# Fitting a minibinder to a DUF1857 protein

A tryptophan sits on an aromatic-rich helix of our target, a DUF1857 family protein from Pseudomonadota. That helix, nearby loops and several strands form the site for a 77-residue minibinder.

Target: MALKEVFQHSIALSDIDPELTGVTRKQVWDALKTAYLNRHEYLDFFLDSKPLKSETVGEKEKIDLEIKLSGQNGGQTIVEHHELDPEKSITTTIDATAAGAESQLRIVLEEASEGYALSFTYSQNLDETQPEPSPEEKEYRQFLYRAWAWKDGEVCKAIAAQLDKDTSVASVQ

Starting binder: MSEEAERELREVFERLRREARISKRLEQFMEMGESALSPGQKMRLAAELRNAPSDEEAVRILERMMEKMEIPIFRPQ

In silico complex, binder last:
Amino acid sequence: MALKEVFQHSIALSDIDPELTGVTRKQVWDALKTAYLNRHEYLDFFLDSKPLKSETVGEKEKIDLEIKLSGQNGGQTIVEHHELDPEKSITTTIDATAAGAESQLRIVLEEASEGYALSFTYSQNLDETQPEPSPEEKEYRQFLYRAWAWKDGEVCKAIAAQLDKDTSVASVQ
Amino acid sequence: MSEEAERELREVFERLRREARISKRLEQFMEMGESALSPGQKMRLAAELRNAPSDEEAVRILERMMEKMEIPIFRPQ
Repeated sequence: MALKEVFQHSIALSDIDPELTGVTRKQVWDALKTAYLNRHEYLDFFLDSKPLKSETVGEKEKIDLEIKLSGQNGGQTIVEHHELDPEKSITTTIDATAAGAESQLRIVLEEASEGYALSFTYSQNLDETQPEPSPEEKEYRQFLYRAWAWKDGEVCKAIAAQLDKDTSVASVQ
Repeated sequence: MSEEAERELREVFERLRREARISKRLEQFMEMGESALSPGQKMRLAAELRNAPSDEEAVRILERMMEKMEIPIFRPQ
């Protein structure tokens, strides 16, 4: 089994808030870092987020978060391993456990025709010996991809809100 | 039709939002469902919720569905 890309999509921040203008790459990066590492503040499925470890290796920052997710049987606790390349990308890895295989999300901050966009690349550790999925399994996978895209949209809305807050606070409250 | 499925689910969800007690977490799940469910999935869910004996039972159906699906959505595997 190996990590393979299963879903990729992009969101332009101008599609989230067309009134966002004049933001810098650093401003967008800082808002992305804040919004993504604090999903529990606006996604109620995240019950808690607790930093376990933070270190800097070269220019990159490595942050481990313990995440409590709501769900069946009182939910689940997972550990996310984040590698942040400032102003460029965040790569999040969830290690293989008895509950699930290794997975990865890579978020890349990119220039777009109007401002910035984020690309989201999901990779999973797929067993290539598995039989071809049924039509029902394919439909469920497509639902999951659309749900992941919805969740990423909520992160982008949080980024836009943080950017509005930053510019509004600078002028007057 | 895709448009019919959207209308059917939206009408049921609006009724539940208006007439039942819905947690903020469940409200977010409903928003996700409106975005992510296929037309067929929306029609089947709308029918199941309409056939519930009460709005309270319809909310419990949604809560059970939410509890089963939260982990796969928020811990991609």

The binder's second helix lies against the target's F45, F143 and W150, while its fourth helix and tail reach toward the target's W148 and the strands. Every structure and binding outcome here is computed, not measured.

Each trial makes three simultaneous mutations to the current lead, so no single one can take the credit or blame. Mutated residues are the binder's; the residues they touch are the target's.

## Trial 1: S35V, A36E, I71Q

In helix 2, S35 rests on W150, and A36 nestles against F143, R146 and A147. In helix 4, I71 touches L69 and Q76. With valine, glutamate and glutamine in their places, the design is predicted to bind far more weakly.

No reliable pose emerges. Glutamate may be too large for the alanine's snug spot.

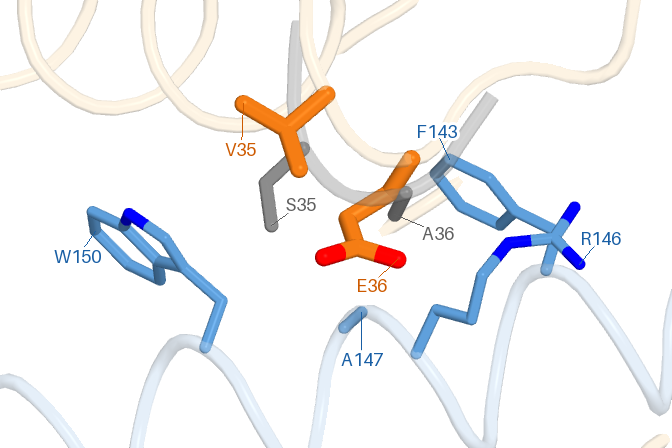
A36E and S35V near target F143, R146 and W150, with old side chains gray, new ones orange and target residues blue. Throughout, dashed lines are the polar contacts of just the one model drawn; the text counts only contacts that most of the models share.

## Trial 2: M32F, F74L, R75Y

M32, in helix 2, lies on F143, A147 and W150. In helix 4, F74 meets F45, F46, L69 and K151, while R75 hydrogen-bonds to Q76 and the D95 backbone. The variant ranks far worse.

F32 keeps the same partners, L74 loses L69, and Y75 trades arginine's hydrogen bonds for one to E80. Giving up arginine's charge and reach may be costly.

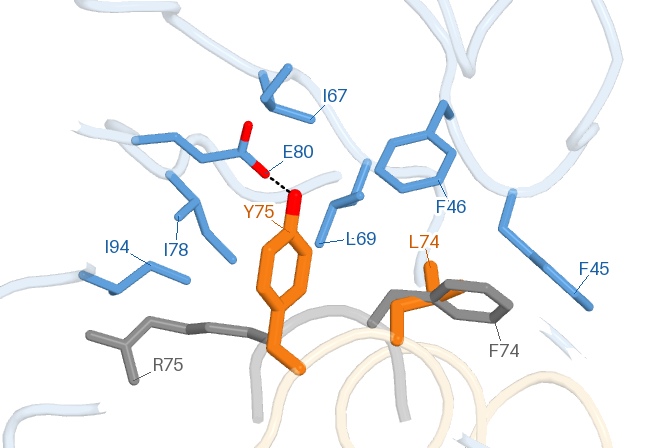
R75Y and F74L near target F45, F46, L69 and E80.

## Trial 3: E31H, L37N, E70R

E31, in helix 2, grazes W150, and the loop residue L37 leans on F143. Helix 4's E70 hydrogen-bonds to S70 and the G71 backbone. The mutant underperforms badly in silico.

Its placement is uncertain. Arginine cannot accept hydrogen bonds as glutamate does, and asparagine probably covers an aromatic ring poorly.

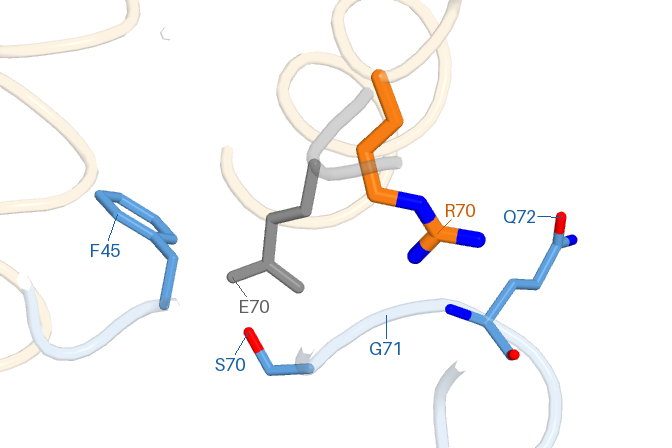
E70R, overlaid on the lead's pose, near target F45, S70 and G71.

## Trial 4: M32L, L37Y, P72D

M32 and L37 both touch F143, and P72, in helix 4, makes a backbone hydrogen bond to W148. This combination is expected to be a stronger binder, and all three mutations carry forward.

L32 and Y37 keep their predecessors' partners. D72 retains the backbone bond, touches L144 and hydrogen-bonds to Y140, something proline's side chain cannot do. That bond may contribute, as may a new one from binder R75 to T97.

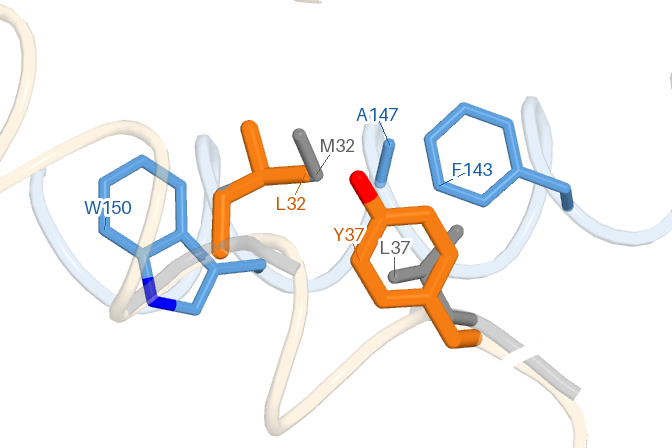
M32L and L37Y beside target F143, A147 and W150.

## Trial 5: R25L, L32V, P76Q

R25, in helix 2, lies along D44 and F45 and hydrogen-bonds to S70. L32 covers F143, A147 and W150, and P76, ending helix 4, sits against Y122 and W148. Predicted binding is much weaker.

The complex has no dependable pose. Leucine cannot make arginine's hydrogen bond, and valine may be too short for position 32.

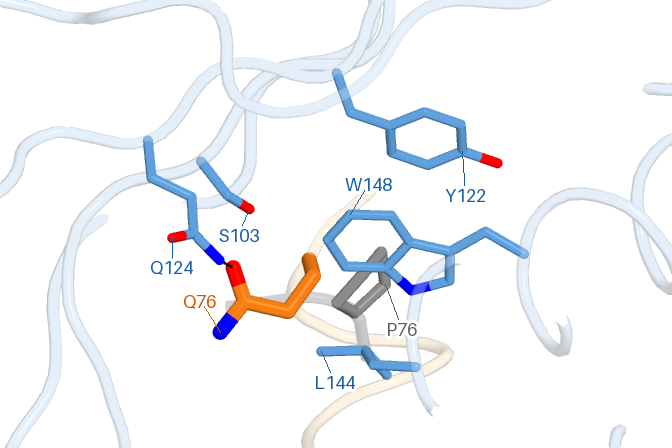
P76Q near target S103, Y122 and W148.

## Trial 6: R25N, Q28I, E67T

R25 bonds to S70, and Q28, one turn along, to the backbone of Y42 and D44. Helix 4's E67 just brushes Q72. The design ranks far worse.

It finds no convincing placement, perhaps because shortening two neighboring side chains loosens the hold on the loops.

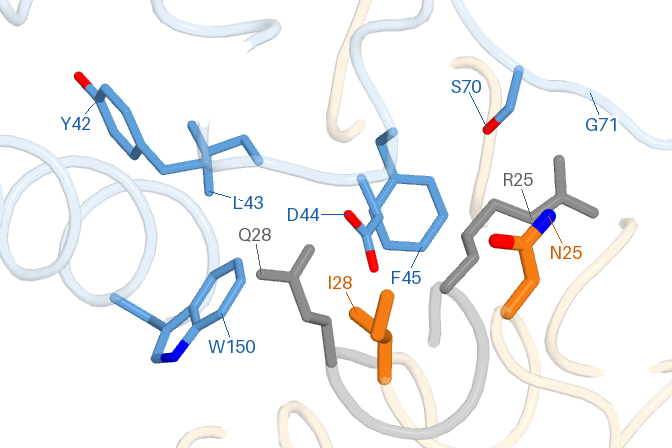
Q28I and R25N near target Y42, D44, F45 and S70.

## Trial 7: Q28Y, I73M, F74I

Q28 holds the loop backbone, helix 4's I73 touches F143 and A147, and F74 lies against F45 and F46. These mutations underperform in silico.

Y28 makes no lasting contact. M73 leaves F143 for F45, W150 and K151, while I74 adds I78. The extra nonpolar contacts may not repay the lost hydrogen bonds.

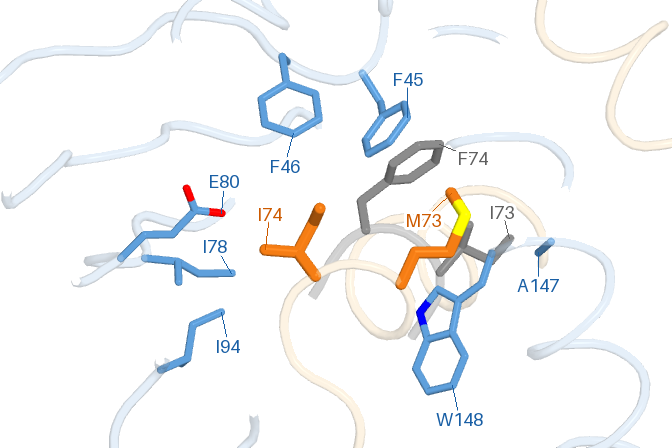
F74I and I73M near target F45, F46, I78 and W148.

## Trial 8: K68A, D72G, R75K

All three sit in helix 4. K68 skims Q72, D72 bonds to Y140, and R75 lies on I78 and I94 while bonding to T97. The result is expected to be a much weaker binder.

No trustworthy pose appears. Glycine removes the Y140 bond, and lysine keeps arginine's charge without its broad hydrogen-bonding head; either could matter.

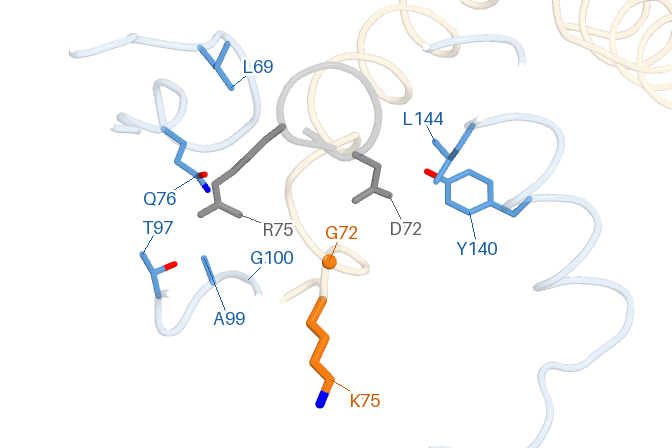
R75K and D72G, overlaid on the lead's pose, near target T97, Y140 and L144.

## Trial 9: E31N, M66Q, P76K

E31 grazes W150, helix 4's M66 rests on F45, and P76 touches Y122 and W148. The variant is predicted to bind far more weakly.

N31 remains peripheral, Q66 and K76 make only glancing contact, and binder D72 loses its backbone bond to W148. Long polar side chains seem ill-suited to these aromatic surroundings.

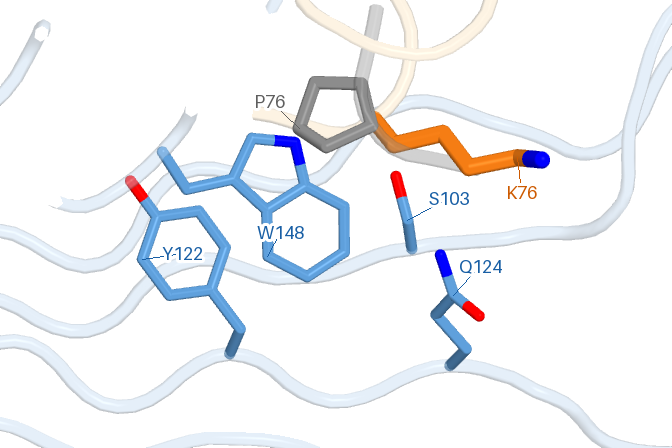
P76K near target S103, Y122, Q124 and W148.

## Trial 10: L32M, E67D, E70Q

L32 sits on the aromatic helix, E67 brushes Q72, and E70 bonds to S70 and G71. The design ranks about level with the current lead, which stays.

M32 keeps leucine's partners, D67 gains a hydrogen bond to Q72, and Q70 bonds to the S70 backbone but loses G71. Position 70 apparently can do without a negative charge.

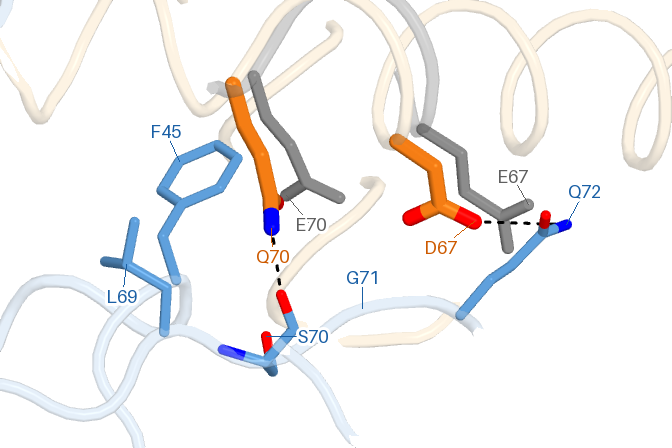
E70Q and E67D near target S70, G71 and Q72.

## Trial 11: Q28M, K68R, I71V

Q28 bonds to the Y42 and D44 backbone, K68 skims Q72, and I71 touches Q76. Predicted binding is essentially unchanged, and the mutations are not kept.

R68 and V71 make only faint contact. M28 gives up the hydrogen bonds but lies along L43, D44 and F45, so a flexible nonpolar chain may compensate where tyrosine did not.

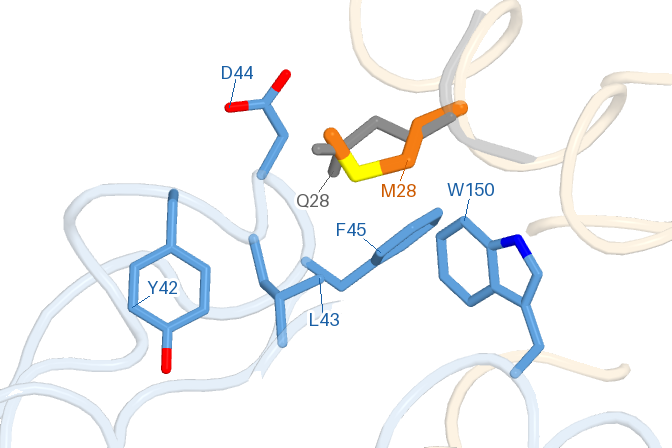
Q28M beside target L43, D44 and F45.

## Trial 12: F29V, Y37I, I73W

Helix 2's F29 touches F45, while Y37 and I73 both meet F143. The mutant ranks far worse.

Its pose is unresolved. Two aromatic rings disappear, and tryptophan may crowd the target's helix.

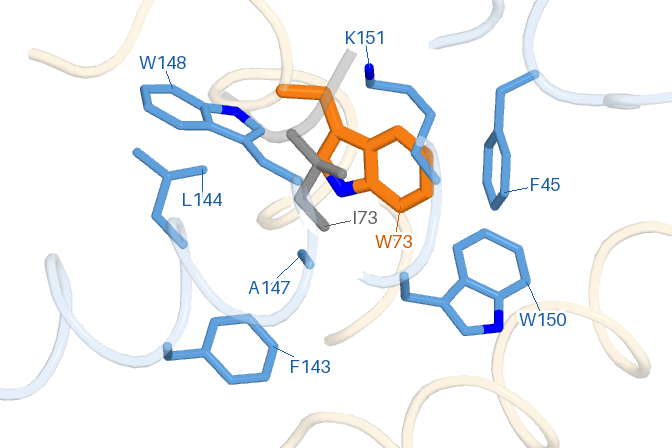
I73W among target F143, A147, W148 and W150.

## Trial 13: K24Q, L32R, I71M

K24, in helix 2, just reaches D44. L32 covers F143, A147 and W150, and I71 touches Q76. In silico, the design underperforms by a wide margin.

No credible pose forms. Arginine's charge on the nonpolar patch is a plausible cause.

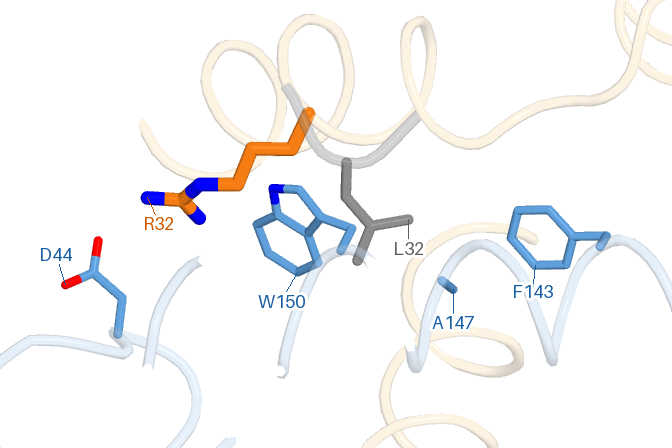
L32R near target F143, A147 and W150.

## Trial 14: L32H, S35D, R75Q

L32 and S35 share W150, and R75 bonds to T97. This variant is expected to be a far weaker binder.

H32 has no stable contact, and D35 leaves W150, barely reaching R146. Q75 keeps I78 and I94 but loses T97. Polar replacements appear to loosen helix 2, whose Q28 also loses its bonds to the target's backbone.

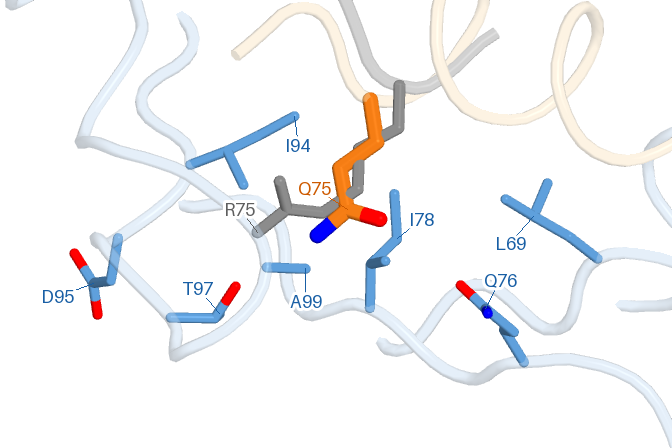
R75Q near target I78, I94 and T97.

## Trial 15: G33L, S35A, P76G

G33, in helix 2, has no consistent partner. S35 rests on W150, and P76 on Y122 and W148. The design is predicted to bind more tightly and becomes the current lead.

L33 reaches F143 and A35 keeps W150; both also favor helices more than the residues they replace. G76 hardly touches the target, but its flexibility may help the tail settle: binder Q77 now hydrogen-bonds to T92, S103 and K151.

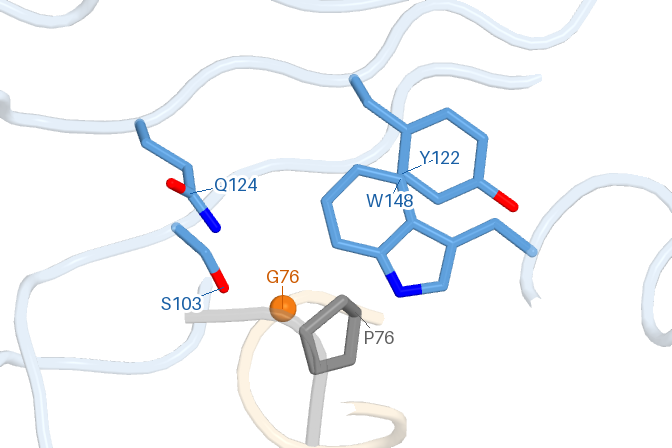
P76G near target S103, Y122, Q124 and W148.

## Trial 16: Q28R, Y37L, M69V

Q28 bonds to the loop backbone, Y37 leans on F143, and helix 4's M69 touches Y140 and F143. The variant ranks worse.

L37 and V69 keep those partners with smaller side chains. R28 gains a salt bridge to E154 but loses the backbone bonds and its contact with L43 and F45, possibly a poor trade.

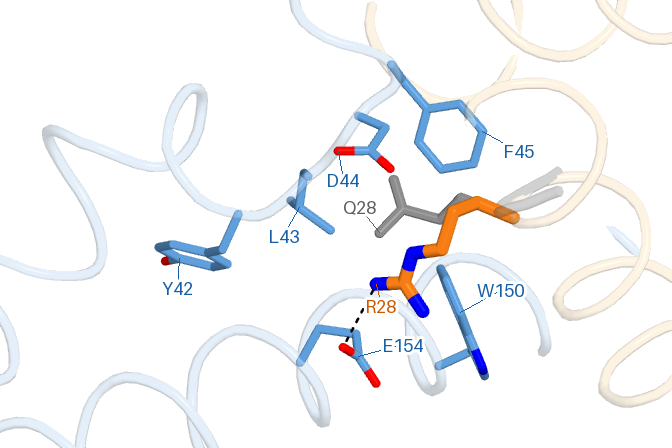
Q28R near target Y42, D44, W150 and E154.

## Trial 17: A35P, A36R, D72E

A35 rests on W150, A36 fits against F143, R146 and A147, and D72 bonds to Y140. The mutant is predicted to bind much more weakly.

E72 keeps the Y140 bond, but P35 loses W150 and R36 exchanges A147 for W150. Proline may distort helix 2, and arginine brings bulk and like charge beside R146.

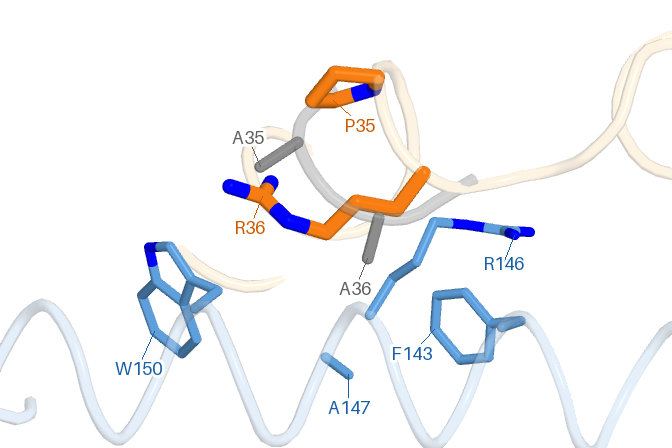
A36R and A35P near target F143, R146 and W150.

## Trial 18: E31N, L32K, G76Q

E31 grazes W150, L32 touches F45, F143, A147 and W150, and G76 lightly contacts Y122 and its neighbors. The design ranks far worse.

Q76 gains hydrogen bonds to L105 and Q124, but N31 and K32 hold no lasting contacts. Losing leucine's nonpolar packing probably outweighs the gain.

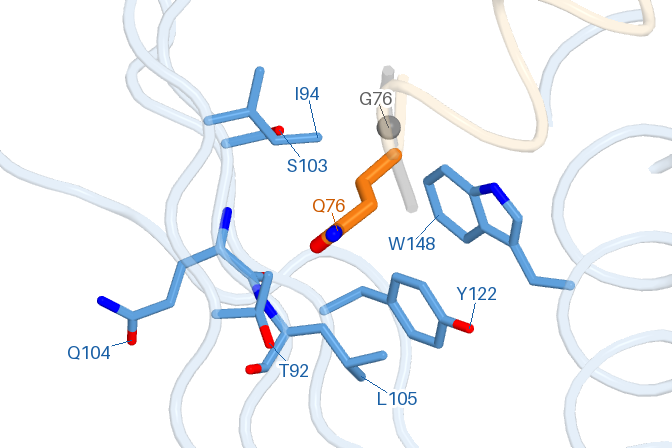
G76Q near target S103, L105, Y122 and W148.

## What this target wants

The best design comes from trial 15 and ranks far better than the start, with a confidently predicted interface. It carries M32L, G33L, S35A, L37Y, P72D and P76G.

Final binder: MSEEAERELREVFERLRREARISKRLEQFMELLEAAYSPGQKMRLAAELRNAPSDEEAVRILERMMEKMEIDIFRGQ

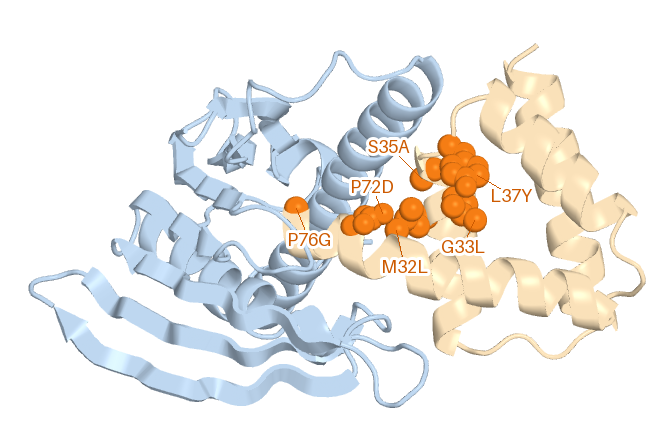
The final complex, target pale blue and binder pale orange, with side chains that differ from the start as orange spheres.

The predictions favor nonpolar cover for the target's F45, F143, A147 and W150. On the binder, that means leucine or methionine at 32, small residues at 35 and 36, and support from F29, L33, Y37, M66, M69, I73 and F74.

Around that core, they favor binder R25 and glutamine or methionine at 28 against the target's D44 loop, glutamate or glutamine at 70 by the target's S70, and D72 bonding to the target's Y140. At the binder's far end, R75 bonds to the loop around the target's T97, and a compact residue at 76 precedes Q77, which reaches the strands.

The predictions disfavor charged or polar residues at binder position 32, bulk at 36, long side chains at 76 and replacing R25 or R75. Since every mutation came with two others, these are patterns across trials rather than isolated effects.